# Nanobody recognition of a DUF995 domain-containing protein

Target, a DUF995 domain-containing protein from Burkholderiaceae: MIGVLLLAGAALAQTSPANKPIESTHRAGPNGLEGWIESYPFEDGQSYPTTLVIAQGRYVIRRIKGDPFVWRWMFWENGKQVAYQTGSLHFNLWCVLVDIPSGRELAHHDCYRELADDAPAWVKSLQDAR

Starting nanobody, numbered sequentially along the chain: QVQLVESGGGLVQPGGSLRLSCVASGFTSDDYEMNWFRQAPGKEREFVAGVRGVTGRTYYADSVKGRFTVSRDDAKNTVYLQMNSLKPEDTGVYYCKRIDFTLKKVLWGQGTQVTVSS

Predicted starting complex, target first:
């Protein structure tokens, strides 16, 4: 019954304002944090994940624009930081670590290719994130 | 009206050079990604090289790294692929692809043939 409603709801969801982004499942984090990806529809019929949104309670506290996309992400250091992977569909993937309270980039690392054994722990963990 | 047009393909001997051009018309922002792909007969289209418009950052497939260079002329809305030390395995149709984040469009050019033959 819910599955049938979701199928009908998916068709009816096309009647929502067309310019609103599509949100990924919101993932809970420590201390009342949550995060999700906003994806925007393109003319080719696909939506592209351009923005990582971090909220606490009912407030958005950080909006992180990819360069150009955000593929995977995770909270780090008990929610003081967020790590995300950014880059294109085909190349130029970077892993970036951001301080959530300030929005400042703390570190970045090339994560397109096979990681070296001495890669930072947050980079290795990000490879398994969603 | 937006359009991508590739040019500069041709027949060249192994070890030779070619410069491909991709002219992007009708676009008004630097918030894009422009990529070169190639397709040999009977094979899937593969990534060759690309550039992020906002940053100018370039990237290359391993098979072309050190031999191919992406460059830009922003005044002409053109992205180039300089191909040096060409090998027979570089033979194929080369396509320019643009992902435009302002217009939310994905475009491909028609392709230009590169043949490396001894």
């Amino acid at each position: 019954m819910i599955g049938v409603l979701l199928l009908a709801g998916a068709a009816l969801a096309q009647t929502s304002p067309a310019n609103k982004p599509i949100e990924s499942t919101h993932r809970a984090g420590p201390n009342g944090l949550e995060g999700w990806i906003e994806s925007y529809p393109f003319e080719d019929g696909q939506s592209y994940p351009t923005t990582l949104v971090i909220a606490q309670g009912r407030y958005v506290i950080r909006r992180i624009k990819g360069d150009p996309f955000v593929w995977r992400w995770m909270f780090w250091e008990n929610g003081k930081q967020v790590a995300y992977q950014t880059g294109s569909l085909h190349f130029n993937l970077w892993c970036v670590l951001v301080d959530i309270p300030s929005g400042r980039e703390l570190a970045h690392h090339d994560c397109y290719r096979e990681l070296a054994d001495d890669a930072p722990a947050w980079v290795k963990s990000l490879q398994d994130a969603r | 009206q937006v359009q991508l047009v590739e040019s500069g393909g041709g027949l060249v001997q192994p070890g030779g050079s070619l410069r491909l051009s991709c002219v992007a018309s009708g676009f008004t922002s630097d918030d894009y990604e422009m990529n070169w792909f190639r397709q040999a007969p009977g094979k899937e289209r593969e990534f060759v090289a690309g550039v992020r418009g906002v940053t100018g950052r370039t990237y290359y497939a391993d098979s072309v790294k050190g031999r191919f260079t992406v460059s830009r002329d922003d005044a002409k809305n053109t992205v180039y692929l300089q191909m040096n030390s060409l090998k027979p395995e570089d033979t194929g149709v080369y396509y320019c692809k643009r992902i435009d984040f302002t217009l939310k469009k994905v475009l491909w050019g028609q392709g230009t043939q590169v043949t490396v033959s001894s």

All structures and outcomes described here were computed from predicted interfaces rather than measured.

## 1. Y59F+K104L

Applied to the starting binder, Y59F+K104L was predicted to be detrimental to binding. In CDR2, removing the hydroxyl of Tyr59 exchanged contact with target Phe91 for Ser88, while Asn92 remained a partner. In CDR3, Leu104 touched target Asn19 and Phe42, whereas lysine had touched Tyr40 and Phe42. These modest exchanges did not clearly explain the decline, and the starting design was kept.

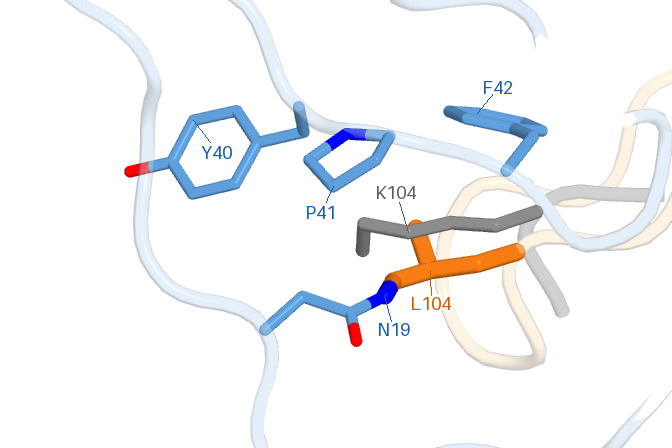
K104L beside target Asn19, Tyr40 and Phe42, with the old side chain gray, the new one orange and the target blue. Only one of the repeated predictions is pictured each time, with dashes for its possible hydrogen bonds; the text follows the consensus of the predictions, so the two can differ.

## 2. I99M+K104L+V106H

According to the prediction, I99M+K104L+V106H made the binder better at holding the target. Ile99 had touched target Phe42 and Leu89; the longer, flexible methionine lay against Phe42, Tyr48 and Phe69. His106 added hydrogen bonds to target Asp44 and Tyr48, which valine had merely touched, and also reached Phe42. Leu104 behaved as before.

Fuller contact with this aromatic patch probably outweighed the lost salt bridge between binder Lys105 and target Glu43. All three mutations were carried forward.

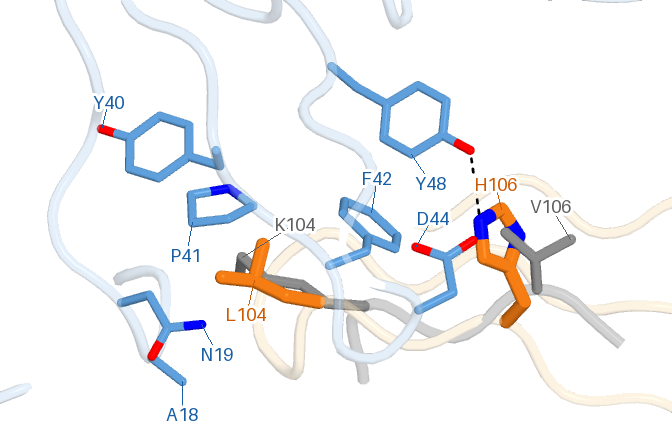
K104L and V106H near target Asn19, Tyr40, Phe42, Asp44 and Tyr48.

## 3. R52Y+Y59F

Compared with the best design so far, R52Y+Y59F ranked higher for predicted binding. Arg52 in CDR2 had formed a salt bridge with target Asp67. Tyrosine gave this up but stayed against Asp67 and Pro68 and hydrogen-bonded to target Lys65, while binder Thr55 and Arg57 gained contact with Asp67. Phe59 added target Ser88 to its contact with Asn92.

CDR2 seemed to fit this target loop more closely, and both mutations were retained. Y59F had now appeared in both a loss and a gain, so its own effect remained uncertain.

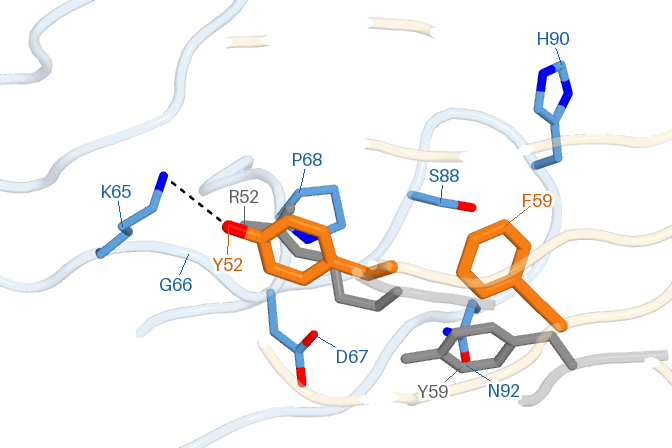
R52Y and Y59F with target Lys65, Asp67, Pro68, Ser88 and Asn92.

## 4. M99F+T102N+K105S

The M99F+T102N+K105S variant was expected to bind far worse, and no reliable pose emerged. Met99 had fitted among the target's aromatic rings, Thr102 had made a backbone hydrogen bond with target Ala18, and Lys105 had rested against target Glu43. A rigid phenyl ring may have crowded the space that suited methionine, although the other changes could have contributed. The variant was discarded.

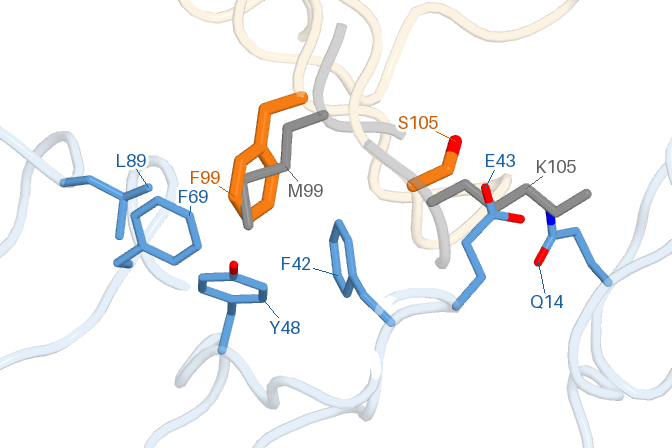
M99F and K105S near target Phe42, Glu43, Tyr48 and Phe69.

## 5. Y52N+F59D

In this binder, Y52N+F59D was predicted to be roughly neutral for binding. Asn52 lost tyrosine's contacts with target Lys65 and Pro68 but hydrogen-bonded to Asp67. Asp59 formed hydrogen bonds to target Ser88 and Asn92, which phenylalanine had only touched. Polar bonding apparently compensated for the missing rings, suggesting that this region accepted either chemistry. Without a gain, Tyr52 and Phe59 stayed.

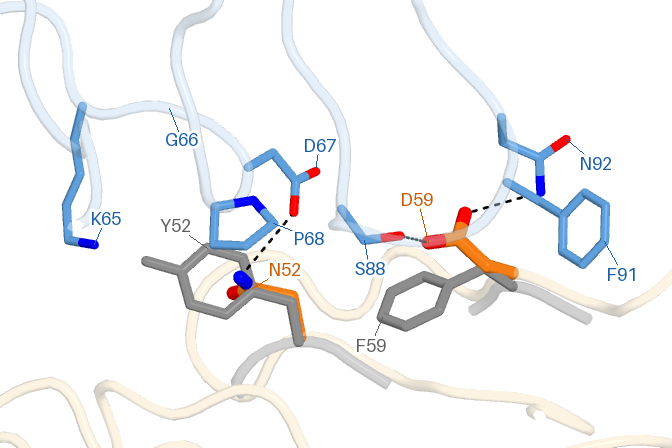
Y52N and F59D beside target Lys65, Asp67, Pro68, Ser88 and Asn92.

## 6. F59L+M99F

The prediction indicated that F59L+M99F made the binder much worse at holding the target, leaving its placement unresolved. Leucine offered neither Phe59's flat surface nor polar groups for target Ser88 and Asn92. M99F, shared with design 4, was again a plausible culprit, though it was never tested alone. Neither mutation was kept.

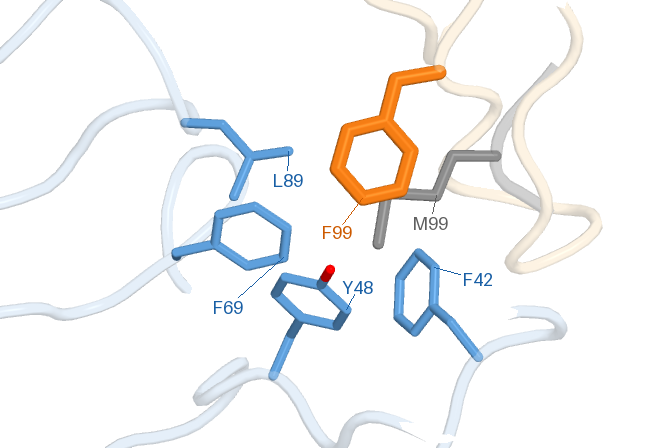
M99F among target Phe42, Tyr48, Phe69 and Leu89.

## 7. D31Q+L104F

Against the best design so far, D31Q+L104F ranked far lower for predicted binding. In CDR1, Gln31 reduced a salt bridge with target Lys65 to a hydrogen bond, and binder Tyr52 lost its bond to the same lysine. Leu104 had by now settled against target Pro17, Ala18, Asn19, Tyr40 and Phe42; phenylalanine no longer touched Pro17 or Ala18. Lost charge pairing and a poorer fit could both have mattered, and the pair was dropped.

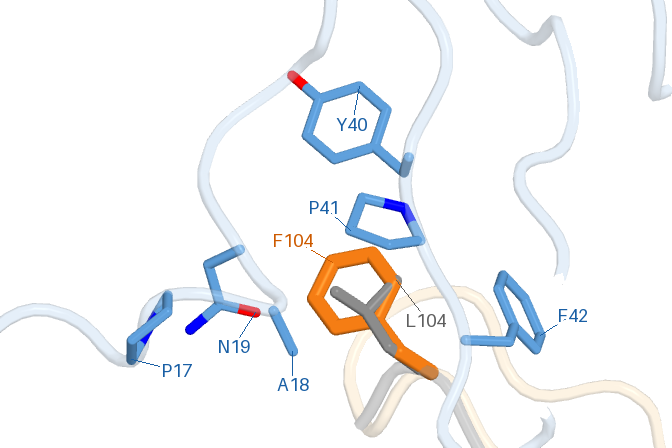
L104F with target Pro17, Ala18, Asn19, Tyr40 and Phe42.

## 8. Y52E+H106L

Y52E+H106L probably bound far worse, according to a prediction that gave no dependable pose. Glu52 would have brought a negative charge close to target Asp67, where positive and neutral side chains had been accommodated. Leu106 could not reproduce histidine's side-chain hydrogen bonds to target Asp44 and Tyr48. Either change might have been responsible, and both were set aside.

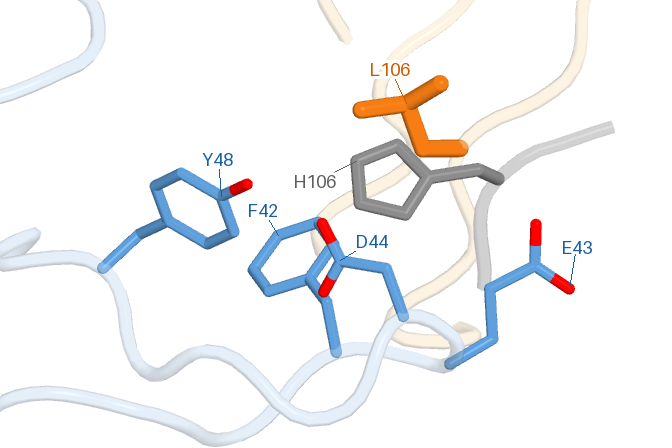
H106L near target Phe42, Asp44 and Tyr48.

## 9. D31N+F59Y+H106V

Introducing D31N+F59Y+H106V was predicted to be strongly detrimental to binding. Uncharged Asn31 made no stable target contact, and binder Tyr52 also let go of target Lys65. Val106 lacked histidine's hydrogen bonds, and binder Leu104 lost target Asn19 and Tyr40. Tyr59 left target Asn92 and bonded to the backbone of Asp67. That bond and a restored salt bridge from binder Lys105 to target Glu43 apparently could not compensate, so nothing was carried forward.

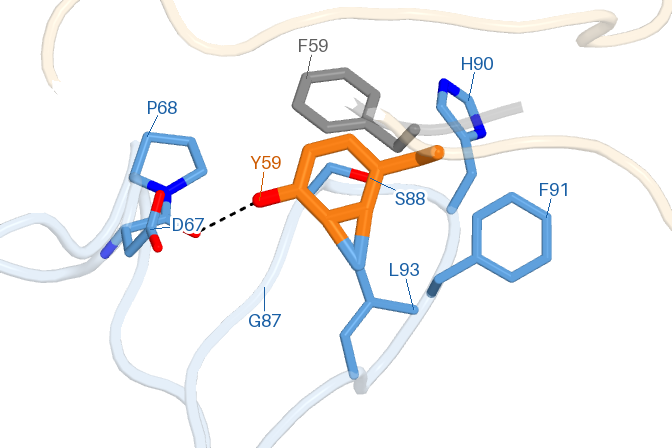
F59Y beside target Asp67, Pro68, Ser88 and Phe91.

## 10. T58N+L103F

By the prediction, T58N+L103F made the binder worse at holding the target. Both positions were peripheral: residue 58 grazed target Asn92 before and after, and Phe103 lost leucine's faint contact with target Ala18. Elsewhere, the bond from binder Tyr52 to target Lys65 disappeared, and the binder's own Lys65 approached the like-charged target Arg113. The cost may therefore have been indirect. The variant was not retained.

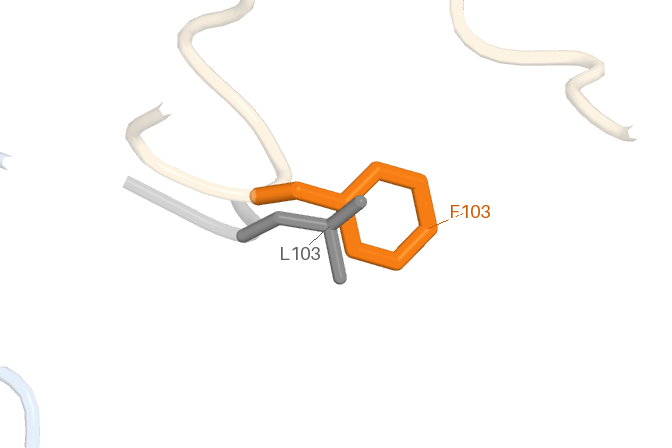
L103F, with no target residue close enough to be drawn.

## 11. D31N+M99P+H106V

Benchmarked against the best design so far, D31N+M99P+H106V ranked far lower for predicted binding and could not be placed reliably. It removed the charge that paired with target Lys65 and the histidine that bonded to target Asp44 and Tyr48. Proline would also have shortened residue 99's reach toward the aromatic patch and constrained the CDR3 backbone. All three mutations were rejected.

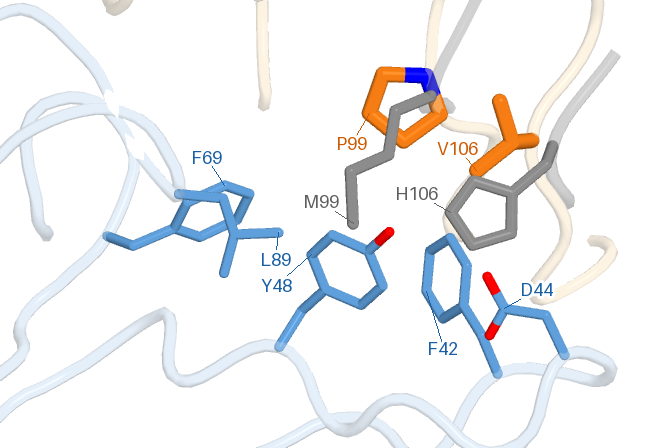
M99P and H106V near target Phe42, Asp44, Tyr48 and Phe69.

## 12. R57H+L104Y+H106M

The R57H+L104Y+H106M variant was expected to bind worse. His57 replaced arginine's salt bridge to target Asp67 with a hydrogen bond and lost contact with Trp94. Tyr104, like phenylalanine earlier, missed target Pro17 and Ala18. Met106 touched target Asp44 and Tyr48 without hydrogen-bonding to them. A backbone bond from Met106 and a salt bridge from binder Lys105, both to target Glu43, seemed insufficient repayment. The best design so far stood.

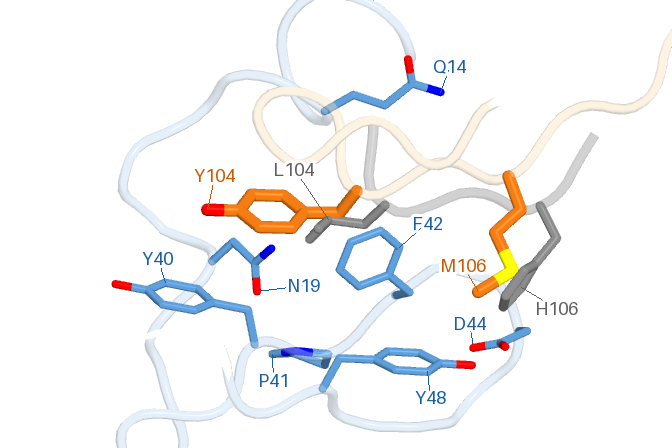
L104Y and H106M with target Asn19, Tyr40, Phe42, Asp44 and Tyr48.

## 13. L103P+L104F

Applied together, L103P+L104F were predicted to be highly detrimental to binding, and no credible pose resulted. Leu103 had only brushed target Ala18, but proline could have distorted the loop beside residue 104's backbone hydrogen bond to target Glu43. The larger Phe104 may have added strain. Both leucines were kept.

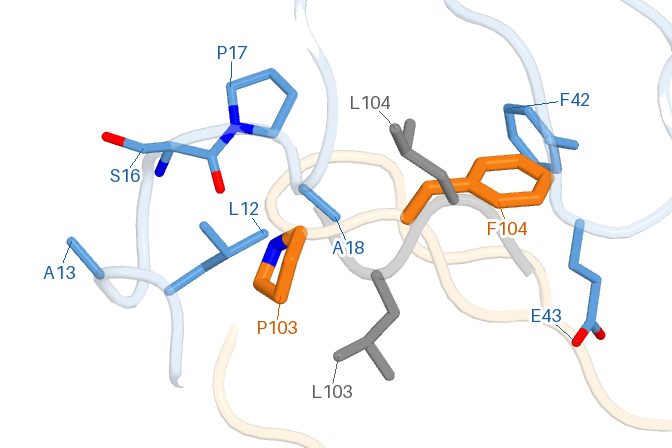
L103P and L104F laid onto the earlier design's pose, near target Pro17, Ala18, Phe42 and Glu43.

## 14. S29L+R57K

According to the prediction, S29L+R57K left the binder much worse at holding the target, with its position undetermined. Ser29 in CDR1 had made no stable target contact. Lys57 preserved the charge but lacked the flat guanidinium group of arginine, which had paired with target Asp67 and lain against Trp94. Shape may have mattered here, or Leu29 may have disturbed CDR1; the contacts could not distinguish these possibilities. Neither change was adopted.

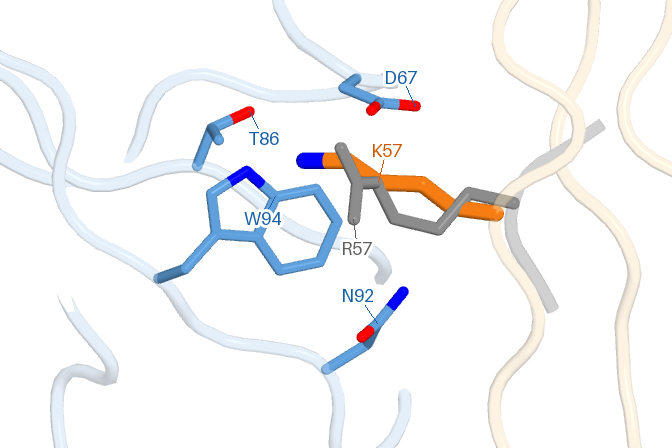
R57K laid onto the earlier design's pose, near target Asp67, Asn92 and Trp94.

## 15. T55F+L104D

Relative to the best design so far, T55F+L104D ranked far lower for predicted binding and yielded no trustworthy pose. Phe55 replaced the small hydroxyl-bearing side chain that had hydrogen-bonded to target Asp67. Asp104 put a charge where leucine had met target Tyr40 and Phe42, close to the acidic Glu43. Both changes seemed chemically mismatched, and both were discarded.

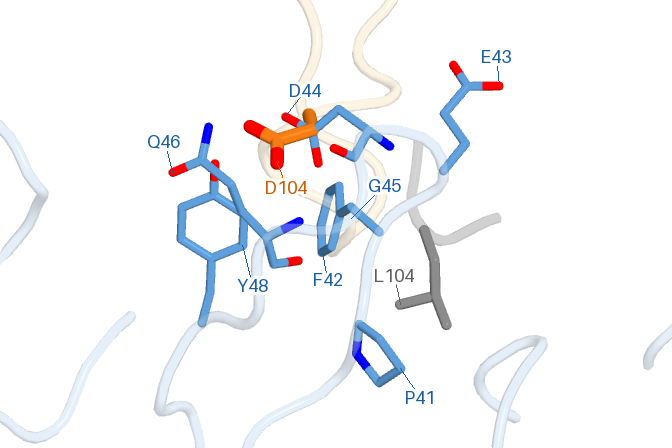
T55F's companion mutation L104D laid onto the earlier design's pose, near target Phe42, Glu43 and Asp44.

## 16. E33L+K105R

The E33L+K105R variant probably bound better, according to the prediction. Glu33 in CDR1 had only skimmed target Pro68, Phe69 and Ser88, whereas leucine nestled against Pro68 and Phe69. Arg105 touched target Glu43 much as lysine had. Binder Tyr60 gained a backbone hydrogen bond to target Asn92, while framework Phe37 and Phe47 lost contact with target His90. Replacing a charge beside a nonpolar surface was the likelier source of the gain, though it was not isolated. Both mutations were kept.

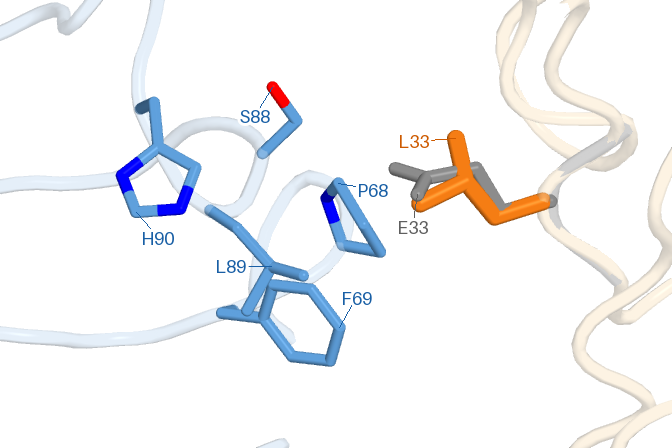
E33L beside target Pro68, Phe69 and Ser88.

## The resulting binder

Design 16 was the best overall, combining E33L, R52Y, Y59F, I99M, K104L, K105R and V106H. Its predicted binding was far better than that of the starting nanobody, and its interface was modelled with confidence.

Final sequence: QVQLVESGGGLVQPGGSLRLSCVASGFTSDDYLMNWFRQAPGKEREFVAGVYGVTGRTFYADSVKGRFTVSRDDAKNTVYLQMNSLKPEDTGVYYCKRMDFTLLRHLWGQGTQVTVSS

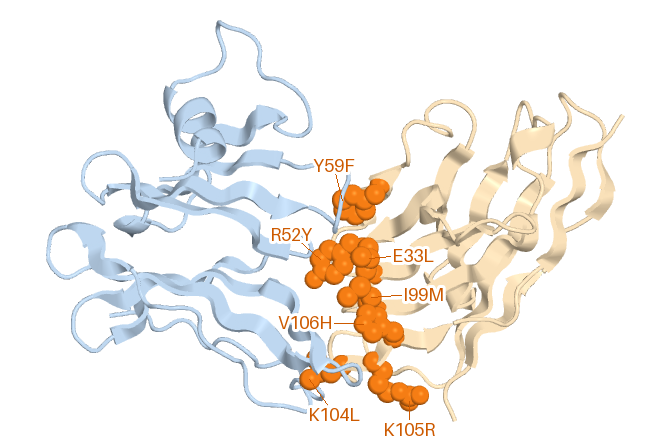
The final complex, with the target pale blue, the binder pale orange and side chains that differ from the start as orange spheres.

## What the target asked of a binder

The predictions favored nonpolar side chains of suitable shape over target Tyr40, Phe42, Tyr48, Pro68 and Phe69. In the binder, these were a flexible methionine at 99, leucines at 33 and 104, and the unchanged Phe101. At the edge of this patch, His106 combined ring contact with hydrogen bonds to target Asp44 and Tyr48.

They also favored matched polar partners: binder Asp31 for target Lys65, and binder Thr55 and Arg57 for target Asp67. Binder positions 52 and 59 were more permissive, accepting either Tyr with Phe or Asn with Asp.

Designs fared worse when they carried an aromatic ring at binder position 99 or 104, proline at 99 or 103, or an acid at 52 or 104, or when they gave up Asp31, Arg57 or His106. Because every design combined mutations, these preferences were inferred from combinations and could not be assigned firmly to single residues.